# Fitting a helical minibinder to a putative quinol monooxygenase

A glutamate projected from one helix of the target, a putative quinol monooxygenase from Sphingomonadaceae, placing a charged hydrogen-bond acceptor beside a largely nonpolar patch. A 92-residue minibinder was varied against this site. All structures and binding outcomes described here were computed predictions, and none was measured experimentally.

Target sequence: MPDLQHGSIATLIEFTVDVARLDEFLAYMAEVAPGTRSFAGNLGFWTYADPENPAHVVHHVAWDSLASQLRYMEWRESTGVFDMIRSFIIEGPQLTYWQLTDIY

Starting binder sequence: SSSLAAAMSEEEAEEAFEALLRRLRNNDDDDDDDAVFDDLIRLLAALLRNLSPRASNDEAIEYIRERLYEKYGMSFFMTEFIIQRLMHEMAQ

In silico complex, binder last:
């Protein structure tokens, strides 16, 4: 786990991709995810899949600050990556925003 | 202050919102992004408060979501990020 601290923030993004395009989605994410992980202020990017439905996924992205997340999102908006990711999604997405309080 | 913000018309709020969006999209001053985003959230919160006598908070939030998507052409990820931040601000 990266060095998460009290006050770090996380976004959880839950969605289902078109199963016929799942391999294409995963290949696209493999191409773009390094840019997320290397972006200034990123503390981690984890992907999870529903064990009963591998097309149903959660992305967990952590940032050291809201400012870092905002700069990242403006970049992705300007490059069209968010629109491409949206094109794979058939249910959701549901986004929730969290702040780290304690690490046990 | 808060009484001046409460008197802002929908047209004035929309013009201010578009100006803030242009600043964010142009990305001309990276040092200002937090402040511009905070001003955008405060403006949306003020708009939502002006709507709340006529609509529930949920209805007002849906109105804002639809405008961000449809009128301003914002991606769904950016829209949902703004909505989540707005909901957090309103819960204060």
């Amino acid at each position: 786990m990266p060095d998460l601290q009290h006050g770090s923030i996380a976004t959880l993004i839950e969605f289902t991709v078109d199963v016929a395009r799942l391999d294409e989605f995963l290949a696209y994410m493999a191409e773009v995810a390094p840019g997320t992980r290397s972006f200034a202020g990123n503390l981690g990017f984890w992907t999870y899949a529903d064990p009963e439905n591998p097309a149903h996924v959660v992305h967990h992205v952590a940032w050291d600050s809201l400012a870092s997340q905002l700069r990242y999102m403006e970049w992705r908006e300007s490059t069209g990556v968010f629109d491409m990711i949206r094109s794979f999604i058939i249910e959701g997405p549901q986004l929730t925003y969290w702040q780290l309080t304690d690490i046990y | 202050s808060s009484s001046l913000a409460a008197a802002m018309s929908e047209e004035e709020a929309e013009e201010a919102f578009e100006a803030l969006l242009r600043r964010l999209r142009n990305n001309d001053d990276d040092d200002d992004d937090d402040a511009v985003f905070d001003d955008l959230i405060r403006l949306l919160a003020a708009l939502l408060r002006n709507l709340s006598p006529r609509a529930s908070n949920d209805e007002a939030i849906e109105y804002i979501r639809e405008r961000l998507y449809e009128k301003y052409g914002m991606s769904f990820f950016m829209t949902e990020f703004i909505i989540q931040r707005l909901m957090h601000e309103m819960a204060q």

That glutamate, the target's Glu77, was hydrogen-bonded to Ser75 in a binder loop. The binder's second and fourth helices supplied most of the remaining interface. Each variant was compared with the reference, the best design up to that point.

## 1. Position 80

Changing the binder's glutamate 80 to isoleucine left predicted affinity about the same. This fourth-helix residue kept its contact with the target's Leu95 and also reached Pro93, but the extra nonpolar packing brought no evident benefit. The starting design remained the reference.

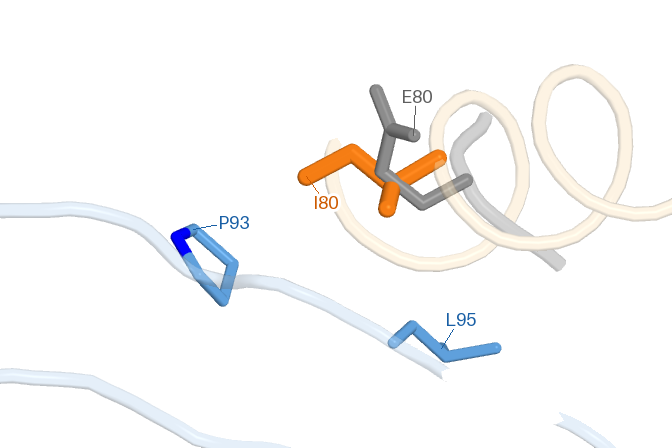
Glutamate 80 (gray) to isoleucine (orange), with target residues Pro93 and Leu95 in blue. In every panel, a dashed line is a polar contact in that particular model; the text counts only contacts that most of the models share.

## 2. Positions 24, 34, 80 and 81

Together, leucine 24 to phenylalanine, aspartate 34 to serine, glutamate 80 to lysine and phenylalanine 81 to glutamine made a far poorer predicted binder, which was dropped. In the reference, Asp34 had bonded to the backbone of target Ala67, while Phe81 lay against target Leu66, Gln69, Leu70 and Met73. The variant could not be placed reliably, and no single replacement could be blamed.

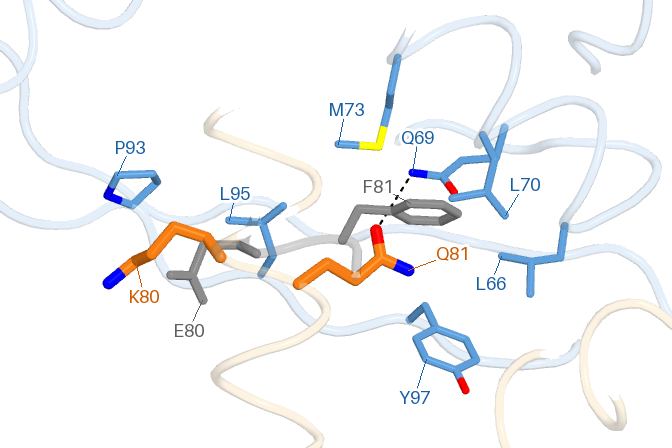
Phenylalanine 81 to glutamine and glutamate 80 to lysine, near target Leu66, Met73 and Leu95.

## 3. Position 78

The replacement of methionine 78 to tyrosine was predicted to stabilize the complex, and it entered the reference. Like methionine, tyrosine rested on the target's Met73 and Glu74, but it also reached Glu77 and hydrogen-bonded to Glu74. A broad ring with a polar tip probably suited this partly nonpolar, partly acidic surface.

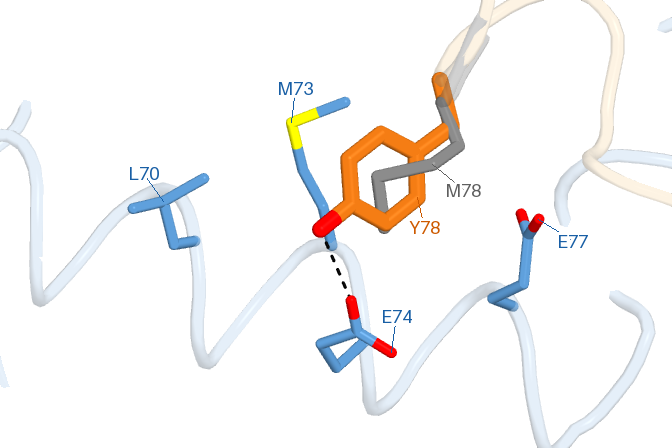
Methionine 78 to tyrosine, with target Leu70, Met73, Glu74 and Glu77.

## 4. Positions 37, 77, 81 and 85

With phenylalanine 37 to tyrosine, phenylalanine 77 to glutamine, phenylalanine 81 to histidine and arginine 85 to asparagine, predicted affinity was far lower, and none was kept. The phenylalanines had covered nonpolar target residues including Leu70, Met73 and Phe82. Added polarity may have been costly there, but without a dependable model the cause stayed uncertain.

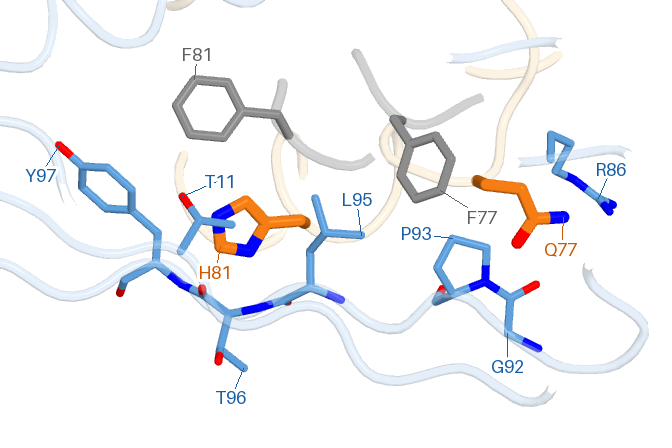
Phenylalanine 77 to glutamine and phenylalanine 81 to histidine, overlaid on the reference pose near target Arg86, Pro93 and Tyr97.

## 5. Position 75

Changing serine 75 to lysine was expected to reduce affinity, so serine stayed. Lysine kept the backbone hydrogen bond to target Glu77 and formed a salt bridge with Asp83, but the side-chain bond to Glu77 disappeared, as did the bond from binder Asp34 to target Ala67. The new charge pair apparently did not repay these losses.

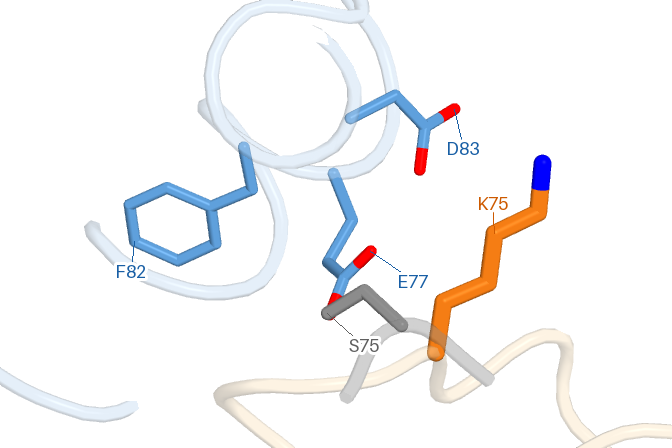
Serine 75 to lysine, with target Glu77, Phe82 and Asp83.

## 6. Position 37

Phenylalanine 37 to isoleucine was predicted to destabilize the complex severely and was discarded. The ring had extended from the binder's second helix onto the target's Leu66 and Leu70, and without it no trustworthy binding arrangement emerged. Since isoleucine is also nonpolar, the ring's reach or flat shape probably mattered.

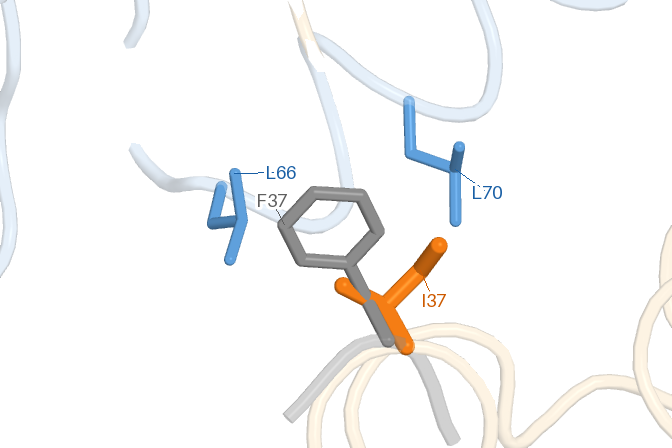
Phenylalanine 37 to isoleucine, with target Leu66 and Leu70.

## 7. Position 85

Arginine 85 to aspartate gave a poorer predicted binder, leaving the reference unchanged. Both side chains touched the target's Tyr97, while contact with target Leu95 shifted from binder Glu80 to Gln84. These small differences did not clearly explain the decline.

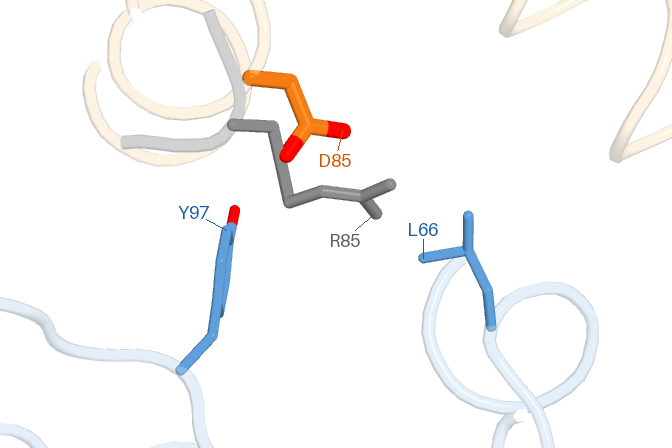
Arginine 85 to aspartate, with target Leu66 and Tyr97.

## 8. Position 27

Trimming asparagine 27 to alanine made little difference to predicted affinity and was not adopted. This loop residue gave up a hydrogen bond to the target's Arg71. The bond seemed dispensable, as polar contacts often are where water can substitute.

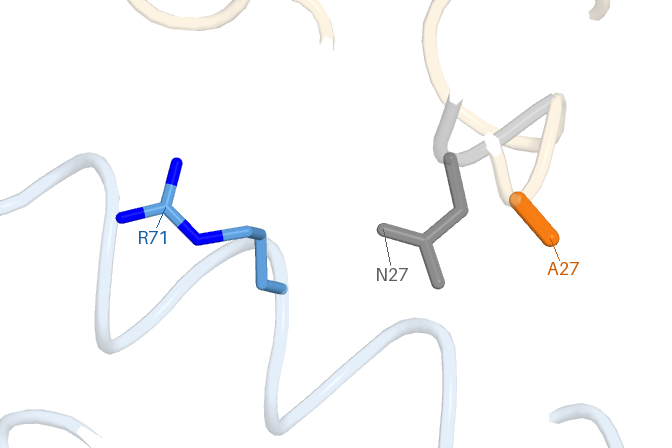
Asparagine 27 to alanine, with target Arg71.

## 9. Position 33

Aspartate 33 to leucine was expected to enhance affinity, and this variant became the reference. Aspartate had only grazed the target's Leu70 and Arg71, whereas leucine settled against Ala67 and Arg71. Arginine has a hydrocarbon stem beneath its charged tip, which may explain why a nonpolar neighbor suited it.

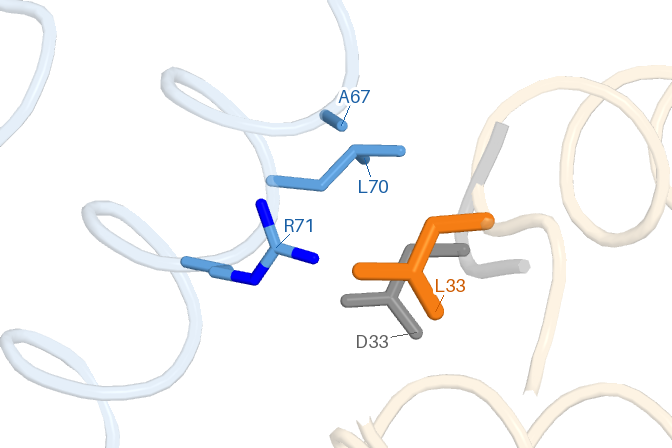
Aspartate 33 to leucine, with target Ala67, Leu70 and Arg71.

## 10. Position 84

After glutamine 84 to alanine, predicted affinity was essentially unchanged, and glutamine was retained. Packing against the target's Leu95 and Thr96 dwindled to a light touch on Leu95 and Tyr97. Either that packing contributed little, or a new hydrogen bond from binder Arg85 to target Tyr97 compensated.

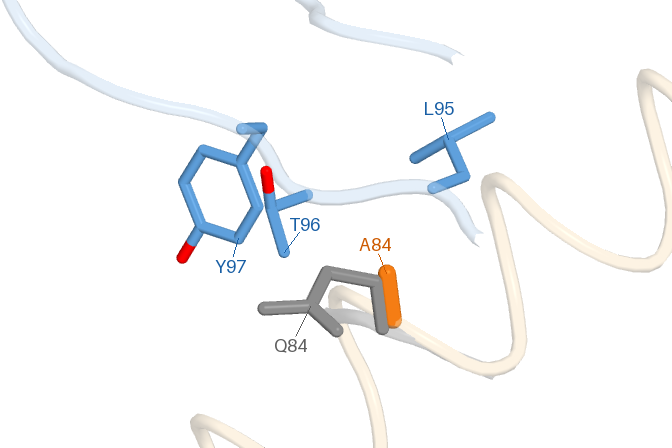
Glutamine 84 to alanine, with target Leu95, Thr96 and Tyr97.

## 11. Position 77

Phenylalanine 77 to leucine produced a comparable predicted binder that did not displace the reference. Leucine lost the target's Ile13 and gained Pro93, while still meeting Phe82 and Ile85. This hydrophobic patch did not appear to require an aromatic partner.

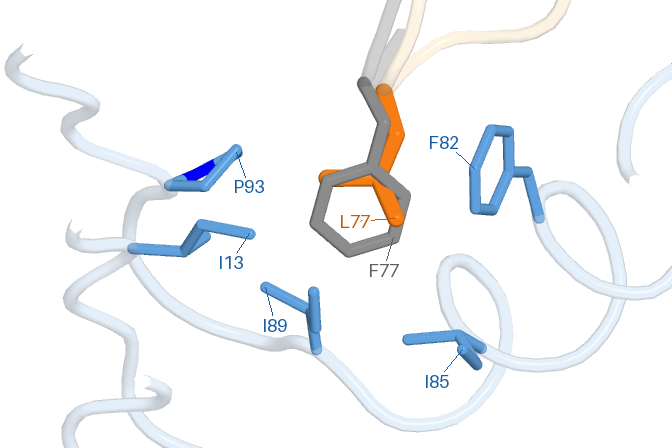
Phenylalanine 77 to leucine, with target Ile13, Phe82, Ile85 and Pro93.

## 12. Position 76

With phenylalanine 76 to valine, predicted affinity was higher, and the replacement was carried forward. Valine stayed against the target's Arg86 and Pro93 but no longer reached Ile89. A smaller group may have fitted more comfortably, although the contacts alone did not account for the gain.

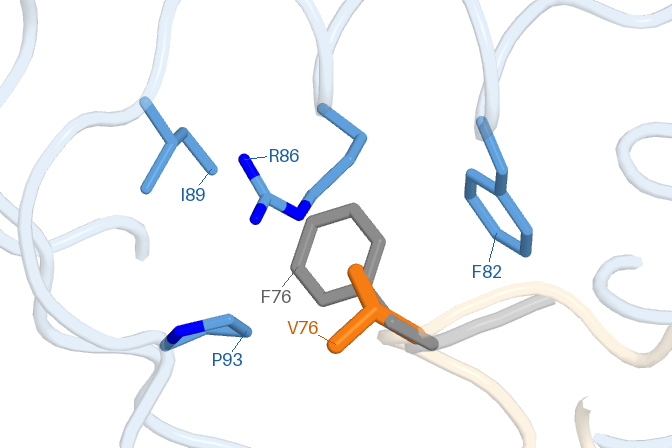
Phenylalanine 76 to valine, with target Arg86, Ile89 and Pro93.

## 13. Position 77

Phenylalanine 77 to isoleucine was predicted to leave the complex about as stable, and the reference stood. Isoleucine held the target's Phe82 and Ile85 but relinquished Ile13, Ile89 and Pro93, while binder Arg25 gained a salt bridge to target Glu74. As with leucine, covering the core of the patch seemed sufficient.

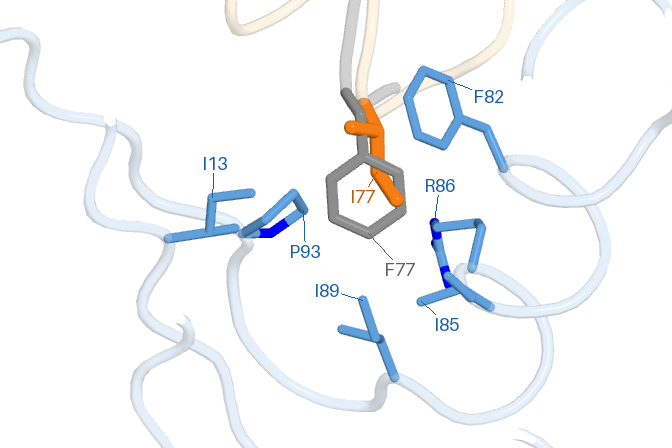
Phenylalanine 77 to isoleucine, with target Ile13, Phe82, Ile85 and Ile89.

## 14. Position 75

Serine 75 to proline was expected to reduce affinity sharply and was rejected. Proline, lacking both a backbone amide hydrogen and a hydroxyl, touched target Glu77 without hydrogen-bonding to it. Binder Tyr78 also lost its hold on target Glu74. Alongside the milder loss with lysine, this suggested that serine's backbone and side chain both contributed.

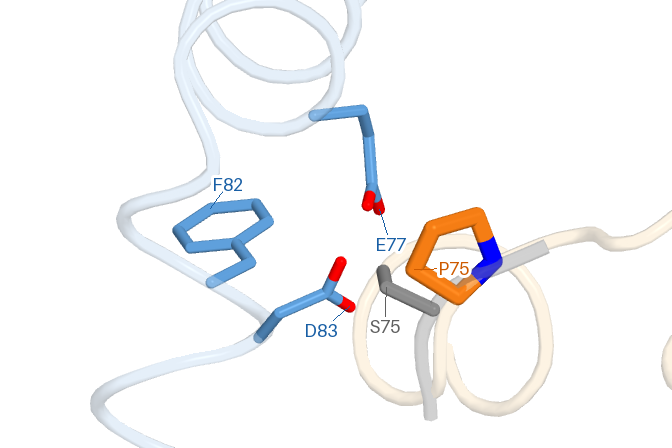
Serine 75 to proline, with target Glu77, Phe82 and Asp83.

## 15. Positions 33, 37, 78 and 81

Combining leucine 33 to arginine, phenylalanine 37 to valine, tyrosine 78 to phenylalanine and phenylalanine 81 to serine yielded a much poorer predicted binder, which was set aside. Its position on the target was uncertain. Losing the ring that met target Leu70 might have sufficed, judging from variant 6, but the hydroxyl suited to target Glu74 was also gone, and the effects could not be separated.

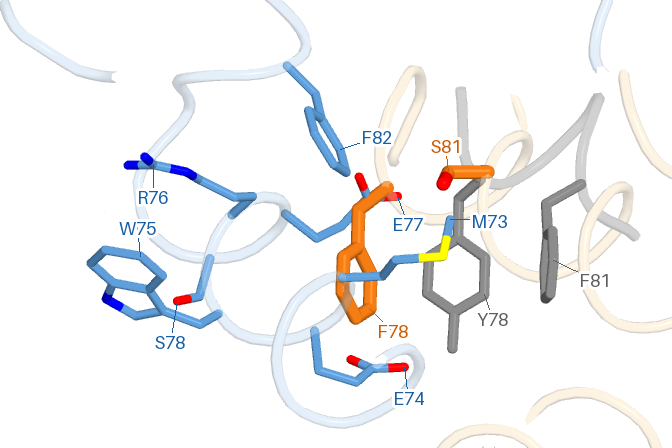
Phenylalanine 81 to serine and tyrosine 78 to phenylalanine, overlaid on the reference pose near target Met73, Glu74 and Glu77.

## 16. Positions 25, 34, 77 and 81

Arginine 25 to glutamine, aspartate 34 to glutamate, phenylalanine 77 to isoleucine and phenylalanine 81 to asparagine were jointly predicted to stabilize the complex, and all entered the reference. Gln25 still touched target Glu74. Glu34 lost target His6 but packed against Ala67 and preserved the bond to its backbone. Ile77 covered target Phe82 and Ile85. Asn81 gave up target Leu66 and Tyr97, kept Met73 and hydrogen-bonded to Gln69. That amide pairing may have helped, but only the isoleucine had been tried alone, with a neutral result.

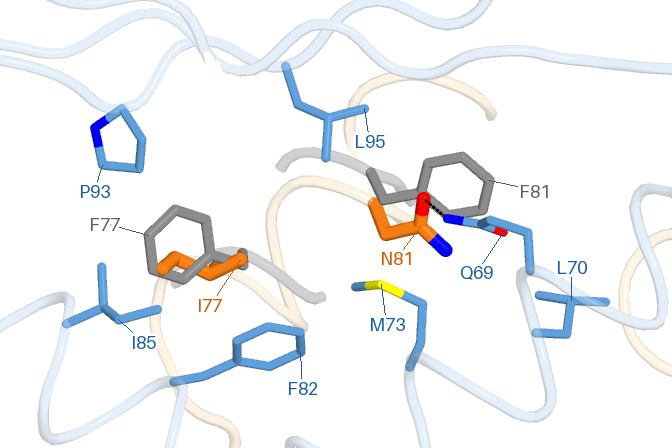
Phenylalanine 77 to isoleucine and phenylalanine 81 to asparagine, with target Gln69, Met73, Phe82 and Ile85.

## What the predictions favored

Variant 16 was the best design overall, with a confidently modelled interface and far higher predicted affinity than the start. It carried Gln25, Leu33, Glu34, Val76, Ile77, Tyr78 and Asn81 as replacements.

Final binder sequence: SSSLAAAMSEEEAEEAFEALLRRLQNNDDDDDLEAVFDDLIRLLAALLRNLSPRASNDEAIEYIRERLYEKYGMSVIYTENIIQRLMHEMAQ

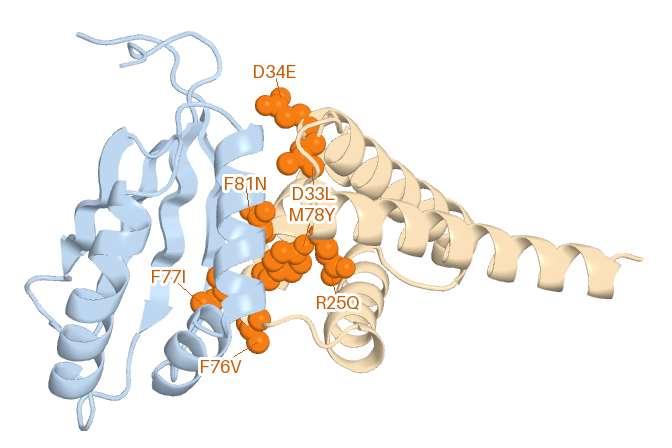
The final complex, with the target pale blue, the binder pale orange and side chains differing from the start as orange spheres.

The predictions favored a binder anchored by Ser75, hydrogen-bonded to target Glu77, and by Phe37, lying on target Leu70. Around these, they preferred tyrosine at 78 against target Met73 and Glu74, leucine at 33 beside target Arg71, and compact valine at 76 near target Arg86 and Pro93. Position 77 accepted phenylalanine, leucine or isoleucine over target Phe82 and Ile85. An acidic residue at 34 met the backbone of target Ala67, and asparagine at 81 paired with target Gln69, though support for both came only from combined replacements. Binder positions 27, 80 and 84 tolerated the single changes tried.

The predictions weighed against proline or lysine at 75, isoleucine in place of the ring at 37, aspartate at 85, and combinations that altered Phe37 along with other interface aromatics.